The target is a DUF3870 domain-containing protein from uncultured Ilyobacter sp.: MYNLDENIYLTGHGRTHENNPITKLFICLYMGLLVNKKTGEIIEVDATVQMDLTKKVISEIFYGKNILDEEEIIEKINKFYFASSQKALIIAYKECIHKFKKNKDL

The starting binder is an antibody Fv: VH: QVQLQQSGPELVKPGASVKMSCKASGYEFTYRFMGWVKQRTGQGLEWIGEIFTFNGATYYNEKFKDKATLTADKSSNTAYMQLSSLTSEDSAVYFCARSRSNNNRYLGYWGQGTTVTVSS VL: DIELTQSPASLSASVGETVTITCRASGNLENWVAWYQQKQGKSPQLLVYKIHELVDGVPSRFSGSGSGTQYSLKINSLQPEDFGSYYCQHAKSGSSPTFGGGTKLEIK

Here is the predicted structure of the unmutated complex.
């Protein structure tokens, strides 16, 4: 059970296009981060991926990190997350960062 | 390339206050914690506290809660520490230090230190 | 807060010797362990983080080990530049980081 007085839930959506002009397929990923408002610590992460193993890899990349350590987290994604949704994950994460930065003013 | 440049030495009288600075460059100041460490001559290291420049939140070692006040100025990329009600026990070198990332306190970057001498 | 007890407080050794410095904690450090070197008149420098990870540029003659409440820094084949003070640290965010009392390594 999460303490909502101390944490904020942030979502991000990543969408990338595929190089196949015939199908025009998009790779989409929706992620959620639960983040400590005072410290920026990532408490929980989830994403719209099909495999449990993929969720575990995403958790290893994000859990316990700080949402504002953008460069460090993106480097881990590039190093460990060899999936077609790699860029979509980065885009979703950047949206979460943007929302967190805006929240400090509110 | 991260650099932490601290203000010069201070000679002060007992009971006074002193405010020292730590100017940061080579990284995004507003998204990082800045910590402070005390070292008396010939003694070990003591953690004083830290400030999260993003939102101004401070966290103090209980020993220093009534002694030190941490602030930061985002526009000048400068962190400050004020020491109040100075005594001879406050004579020390004070370092600012930044961790390698926000999720740990492996202090990878240090200022050169500010020497404070409290004498009557 | 977790207290760190370093031993020995001081140590004399000759160039080429191997030395070990220990750090004992009052509680489990959960692998959040760092070691620092400080030469006289200088700022501390991070040598080791995550128990045994060397900072880039730190010679391989330095090694860290340990788990739970007991940790060690080993320096193989001491060089003249290795003399100075060494500190262990509990480096977990979200609590007050604490330092060991230090070990002064002097030339014999």
């Amino acid at each position: 059970m999460y303490n909502l007085d101390e944490n904020i839930y942030l979502t991000g959506h990543g969408r990338t296009h595929e190089n196949n002009p015939i199908t025009k397929l998009f790779i989409c990923l929706y992620m959620g981060l639960l983040v400590n408002k005072k410290t920026g610590e990532i408490i929980e992460v989830d994403a719209t991926v099909q495999m449990d193993l993929t969720k575990k890899v995403i958790s290893e990349i994000f859990y316990g990190k700080n949402i504002l350590d953008e460069e460090e987290i993106i480097e881990k994604i590039n190093k460990f997350y060899f999936a077609s949704s790699q860029k979509a994950l980065i885009i979703a994460y950047k949206e979460c960062i943007h929302k967190f930065k805006k929240n400090k003013d509110l | 390339q991260v650099q932490l440049q601290q203000s010069g030495p201070e000679l002060v009288k007992p009971g006074a206050s002193v405010k020292m600075s730590c100017k940061a460059s080579g990284y995004e100041f507003t998204y990082r914690f800045m910590g402070w460490v005390k070292q008396r001559t010939g003694q070990g290291l003591e953690w004083i506290g830290e400030i999260f420049t993003f939102n101004g939140a401070t966290y103090y070692n209980e020993k220093f809660k009534d002694k030190a006040t941490l602030t930061a100025d985002k526009s000048s990329n400068t962190a400050y520490m004020q020491l109040s009600s100075l005594t001879s026990e406050d004579s020390a070198v004070y370092f600012c230090a930044r961790s390698r990332s926000n999720n740990n306190r492996y202090l990878g970057y240090w200022g050169q230190g500010t020497t404070v001498t409290v004498s009557s | 807060d977790i207290e760190l007890t370093q031993s020995p407080a001081s140590l004399s050794a000759s160039v080429g010797e191997t030395v070990t410095i220990t750090c004992r904690a009052s509680g489990n450090l959960e692998n959040w362990v760092a070691w620092y070197q400080q030469k006289q008149g200088k700022s501390p420098q991070l040598l080791v983080y995550k128990i045994h990870e060397l900072v880039d540029g730190v010679p391989s003659r330095f090694s860290g080990s340990g788990s739970g409440t007991q940790y060690s820094l080993k320096i193989n084949s001491l060089q003249p530049e290795d003399f100075g003070s060494y500190y262990c640290q509990h480096a977990k965010s979200g609590s007050s980081p604490t330092f060991g009392g230090g070990t002064k390594l002097e030339i014999k």

Numbering runs sequentially along each chain. Antibody residues are marked VH or VL, and unmarked residues belong to the target. Every structure and outcome here is a computational prediction, and none comes from an assay.

The site is rich in loops and charged side chains. VH F33, VH F52 and VH N55 meet the loop carrying K38 and T39. VH Y31 and VH F54 lie between L68 and the helix bearing F100 and K101. VH R32 forms a salt bridge with D69, while CDR-H3 reaches K65, N66 and D69.

## Design 1: VH Y31H and F52N

Compared with the starting antibody, VH Y31H with VH F52N is predicted to reduce affinity sharply. The tyrosine rests against L68 and hydrogen bonds to K101, while the phenylalanine covers K38, T39 and L68. The variant has no reliable placement on the target, perhaps because both replacements offer less nonpolar surface. The starting antibody remains the current lead.

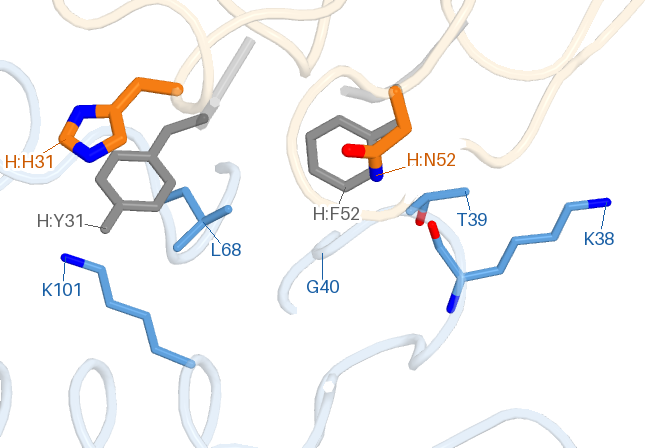
VH Y31H and F52N overlaid on the starting pose near K38, T39, L68 and K101, with old side chains gray, new ones orange and target residues blue. In every panel, a dashed line is a polar contact in that particular model; only those that persist from model to model count as bonds in the text.

## Design 2: VH T53P and N103S

With VH T53P and VH N103S, predicted recognition is far better, and this becomes the current lead. In CDR-H3, the serine keeps the asparagine's contact with K65 and adds a backbone hydrogen bond to D69. VH position 53 makes no lasting contact before or after, though proline may stiffen CDR-H2.

Elsewhere, VH K74 no longer sits near the like-charged K104, while VH Y31 loses its hydrogen bond to K101 and VH F54 leaves L68. Neither mutation can take sole credit for the gain.

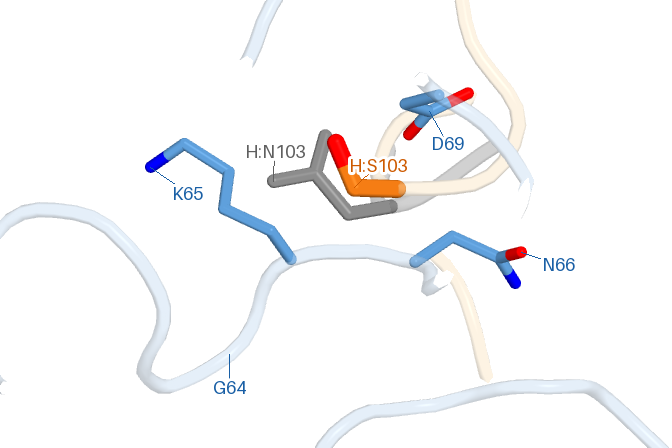
VH N103S beside G64, K65, N66 and D69.

## Design 3: VH F52E and N55S

Modelled binding after VH F52E and VH N55S is much weaker. In the current lead, the phenylalanine lies against K38, T39 and L68, and the asparagine hydrogen bonds to the K38 backbone. The new contacts are uncertain, but partly burying a glutamate near L68 could be costly even with a lysine nearby.

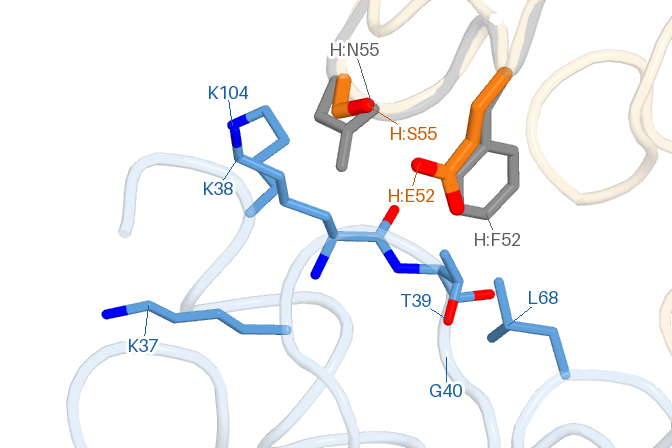
VH F52E and N55S overlaid on the earlier pose near K38, T39 and L68.

## Design 4: VH F52Y and N102H

VH F52Y with VH N102H is predicted to lower affinity greatly relative to the current lead. Tyrosine adds a hydroxyl to the ring beside K38, T39 and L68. Histidine replaces an asparagine that touches N66 and makes a backbone hydrogen bond to D69. Either could crowd the interface, but no dependable binding geometry emerges to show it.

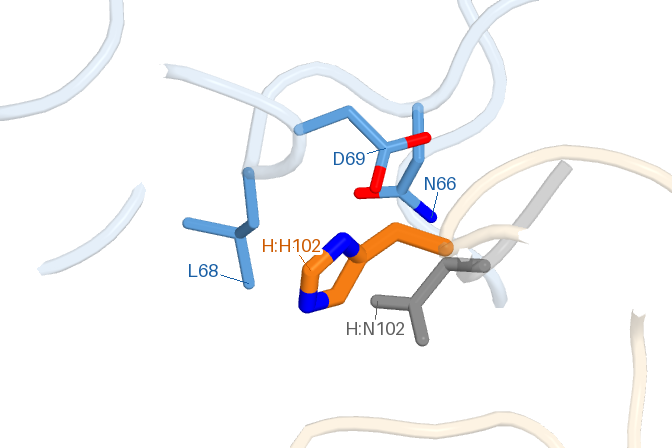
VH N102H near N66, L68 and D69.

## Design 5: VH F54W, S101H and S103K

In the variant carrying VH F54W, S101H and S103K, computed recognition is far poorer. Beforehand, VH F54 leans on F100 and K101, VH S101 grazes D69 and E72, and VH S103 contacts K65. All three side chains grow, and the lysine could bring positive charge close to K65. Crowding and repulsion are plausible, although the variant's position is unresolved.

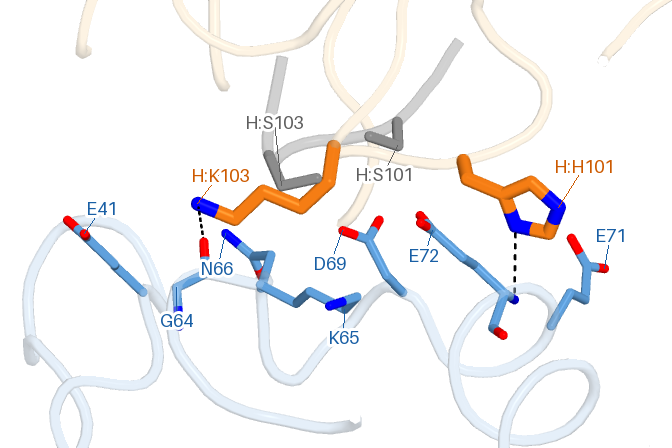
VH S103K and S101H near K65, N66, D69 and E72.

## Design 6: VH F54G and S101T

After VH F54G and VH S101T, binding is expected to be much weaker. Glycine removes the ring that meets F100 and K101 and may loosen CDR-H2. Threonine adds a branch beside D69 and E72. The missing ring is a tempting explanation, but the mutations come together and the new contacts cannot be assigned.

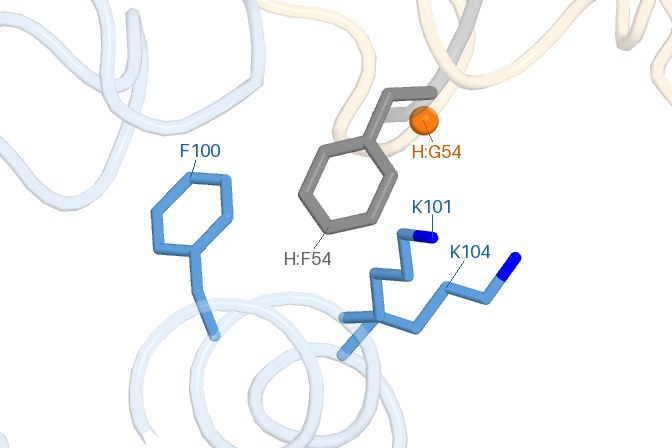
VH F54G beside F100, K101 and K104.

## Design 7: VH F52L and N55S

VH F52L with VH N55S is predicted to enhance affinity, and both mutations join the current lead. Leucine keeps the contact with T39 but gives up K38 and L68. Serine preserves the hydrogen bond to the K38 backbone and also nestles against that residue, as VH A57 now does. Smaller side chains may let the loop settle around K38.

Design 3 has the same parent and the same serine, so that comparison isolates a strong predicted preference for leucine over glutamate at VH position 52.

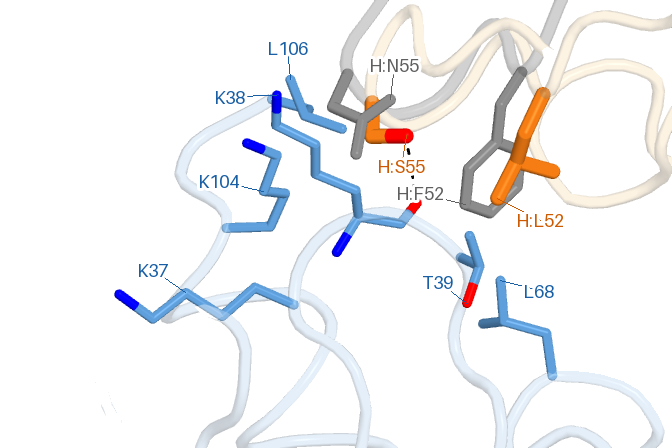
VH F52L and N55S near K38, T39 and L68.

## Design 8: VH F33T, F54Q and S101Y

With VH F33T, F54Q and S101Y, modelled recognition is much poorer. In the current lead, VH F33 covers T39, VH F54 meets F100, K101 and K104, and VH S101 hydrogen bonds to E72. The variant finds no convincing fit. It may suffer from losing two contacting rings, from gaining one where a small serine sat, or from both.

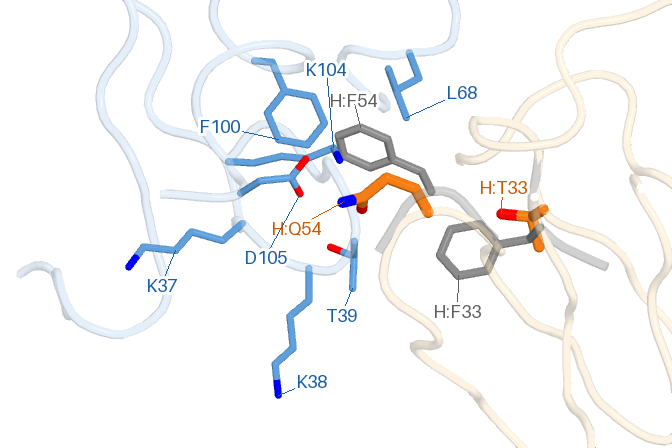
VH F54Q and F33T near T39, L68, F100 and K104.

## Design 9: VL V55A and S93G

Predicted binding after VL V55A and VL S93G is about the same. These positions, in CDR-L2 and CDR-L3 respectively, make no persistent contact with the target before or after, which probably explains why trimming them matters little. Neither mutation is carried forward.

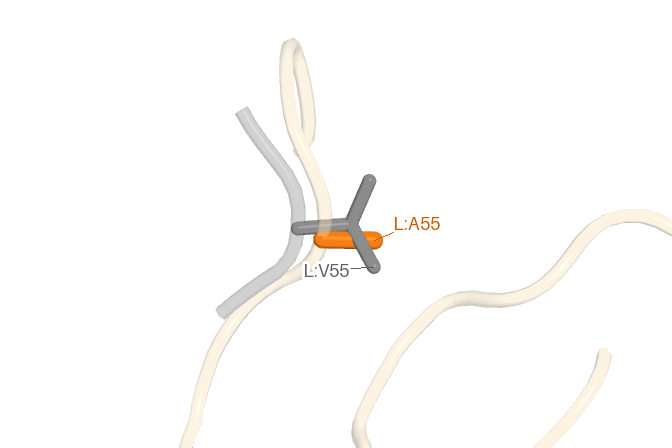
VL V55A, with no target residue close enough to draw.

## Design 10: VH A57V, VL G94R and VL P97A

VH A57V, VL G94R and VL P97A together are predicted to raise affinity, and all three enter the current lead. Valine keeps the alanine's contact with K38 and offers more nonpolar surface. In CDR-L3, arginine forms a salt bridge with E41 on a target strand, where glycine had no stable contact. VL position 97 stays unengaged. The salt bridge and a fuller fit against K38 may both help, but neither is tested alone.

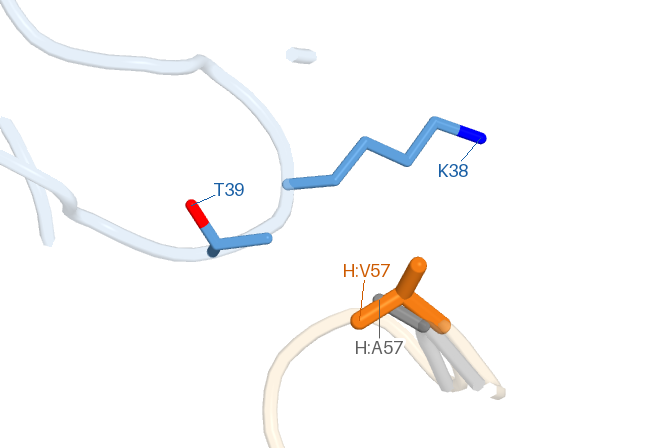
VH A57V beside K38 and T39.

## Design 11: VH F54E and V57Q

In the VH F54E and V57Q variant, predicted recognition is far poorer. The phenylalanine against F100 and K101 and the valine against K38 both give way to polar side chains, and no trustworthy complex results. Glutamate might seem a natural partner for K101, but lysine also has a long hydrocarbon stem, which may be what the antibody uses here.

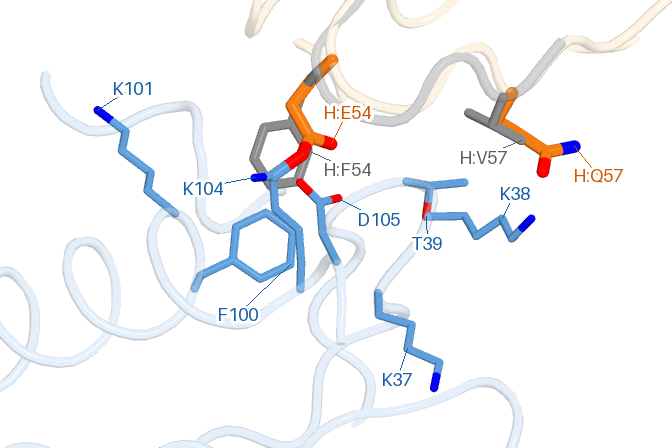
VH F54E and V57Q near K38, T39, F100 and K101.

## Design 12: VH L52I, S55A and S103E

Computed binding after VH L52I, S55A and S103E is much weaker. Isoleucine moves the branch point of the side chain touching T39, and alanine removes the hydroxyl from the residue that hydrogen bonds to the K38 backbone. Glutamate replaces the serine against K65, where nearby D69 could repel it. With the variant's placement uncertain, any of these might contribute.

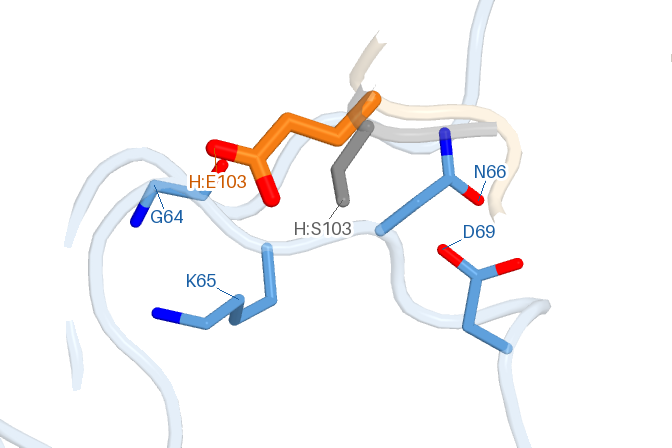
VH S103E beside G64, K65, N66 and D69.

## Design 13: VH F54S and N102G

Compared with the current lead, VH F54S with VH N102G is predicted to cut affinity sharply. Serine has little surface to replace the ring against F100 and K101. Glycine removes the side chain beside N66, and its flexibility could unsettle the backbone hydrogen bond to D69. These remain inferences, since the variant has no well-defined bound position.

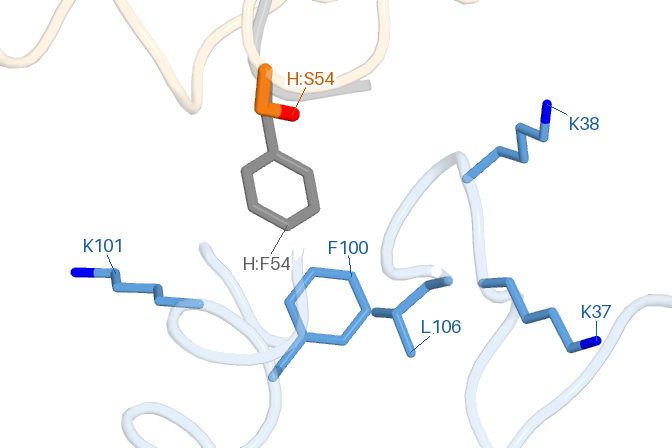
VH F54S overlaid on the earlier pose near K38, F100 and K101.

## Design 14: VH L52A, S55N and S101A

With VH L52A, S55N and S101A, recognition is expected to be far poorer. One alanine shortens the side chain touching T39, and the other removes a hydroxyl at the edge of D69 and E72. Asparagine hydrogen bonds to the K38 backbone in earlier designs, but may fit the altered loop less well than serine. The modelled complex is too uncertain to separate these effects.

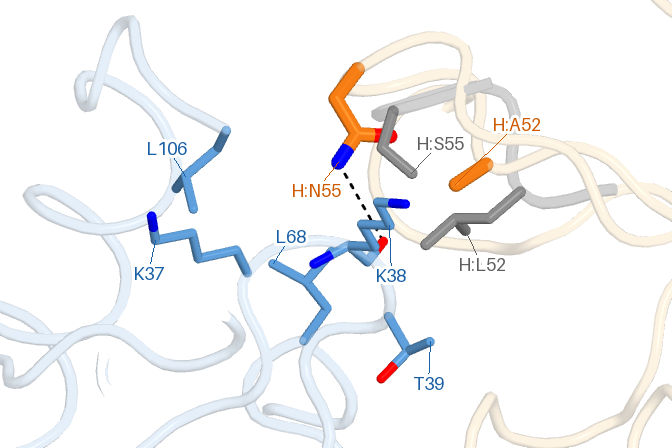
VH S55N and L52A near K38, T39 and L68.

## Design 15: VH Y31R and N102Y

Predicted binding after VH Y31R and VH N102Y is much weaker. Arginine replaces a ring lying against L68 and K101, and its charge may suit neither neighbour. The new tyrosine may be too bulky for the space where asparagine meets N66 and D69. No reliable new contacts can be identified.

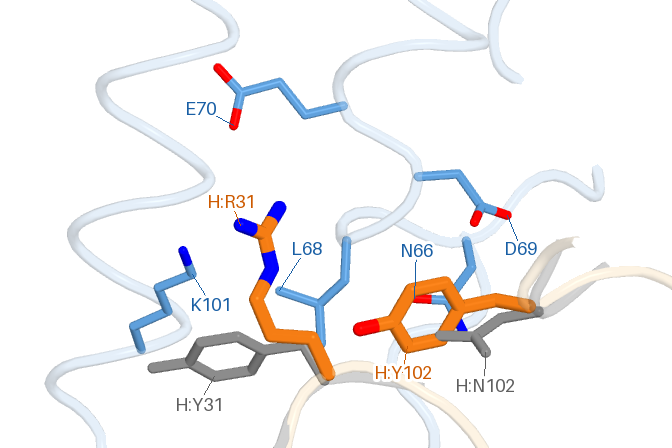
VH N102Y and Y31R near N66, L68, D69 and K101.

## Design 16: VH Y59N and R100Q

VH Y59N with VH R100Q is predicted to leave affinity roughly unchanged. The tyrosine's contact with T39 disappears, as does the arginine's glancing contact with E72. VH V57 now reaches T39, which may compensate, or the lost contacts may simply contribute little. The current lead is kept.

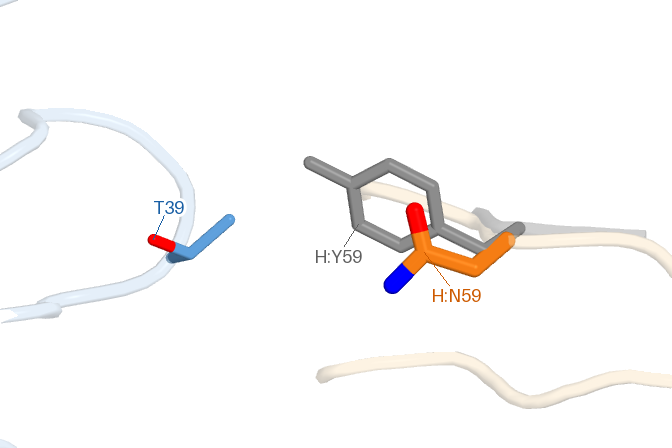
VH Y59N beside T39.

## What this target wants

The best design overall is design 10, which is predicted to bind far better than the starting antibody. It carries VH F52L, T53P, N55S, A57V and N103S, along with VL G94R and P97A.

Its sequence is: VH: QVQLQQSGPELVKPGASVKMSCKASGYEFTYRFMGWVKQRTGQGLEWIGEILPFSGVTYYNEKFKDKATLTADKSSNTAYMQLSSLTSEDSAVYFCARSRSNSNRYLGYWGQGTTVTVSS VL: DIELTQSPASLSASVGETVTITCRASGNLENWVAWYQQKQGKSPQLLVYKIHELVDGVPSRFSGSGSGTQYSLKINSLQPEDFGSYYCQHAKSRSSATFGGGTKLEIK

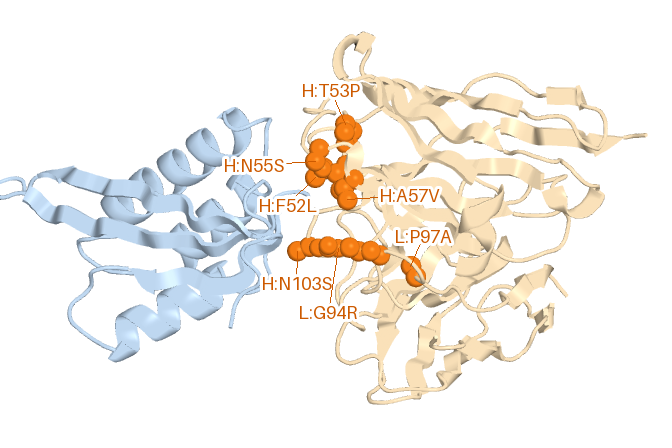
The final complex, with the target pale blue, the binder pale orange and side chains that differ from the start as orange spheres.

The predictions favor aromatic rings at VH Y31 against L68 and K101, VH F54 against F100 and K101, and VH F33 against T39. Around K38 and T39, they favor a compact CDR-H2, with nonpolar VH L52 and VH V57, a small hydrogen-bonding VH S55, and VH P53 possibly steadying the loop. The VH Y59 contact appears dispensable.

In CDR-H3, they favor small polar residues: VH S101 near D69 and E72, VH N102 at N66 and D69, and VH S103 against K65. Arginines suit the target's acids, with VH R32 pairing with D69 and E72, and VL R94 with E41.

The predictions argue against replacing those rings, putting a polar or tiny residue at VH position 52, or adding bulk or charge at VH positions 101 to 103. Even conservative swaps such as VH L52I and VH F54W appear in designs that fare much worse. Because every design changes several residues, these preferences are best supported as combinations.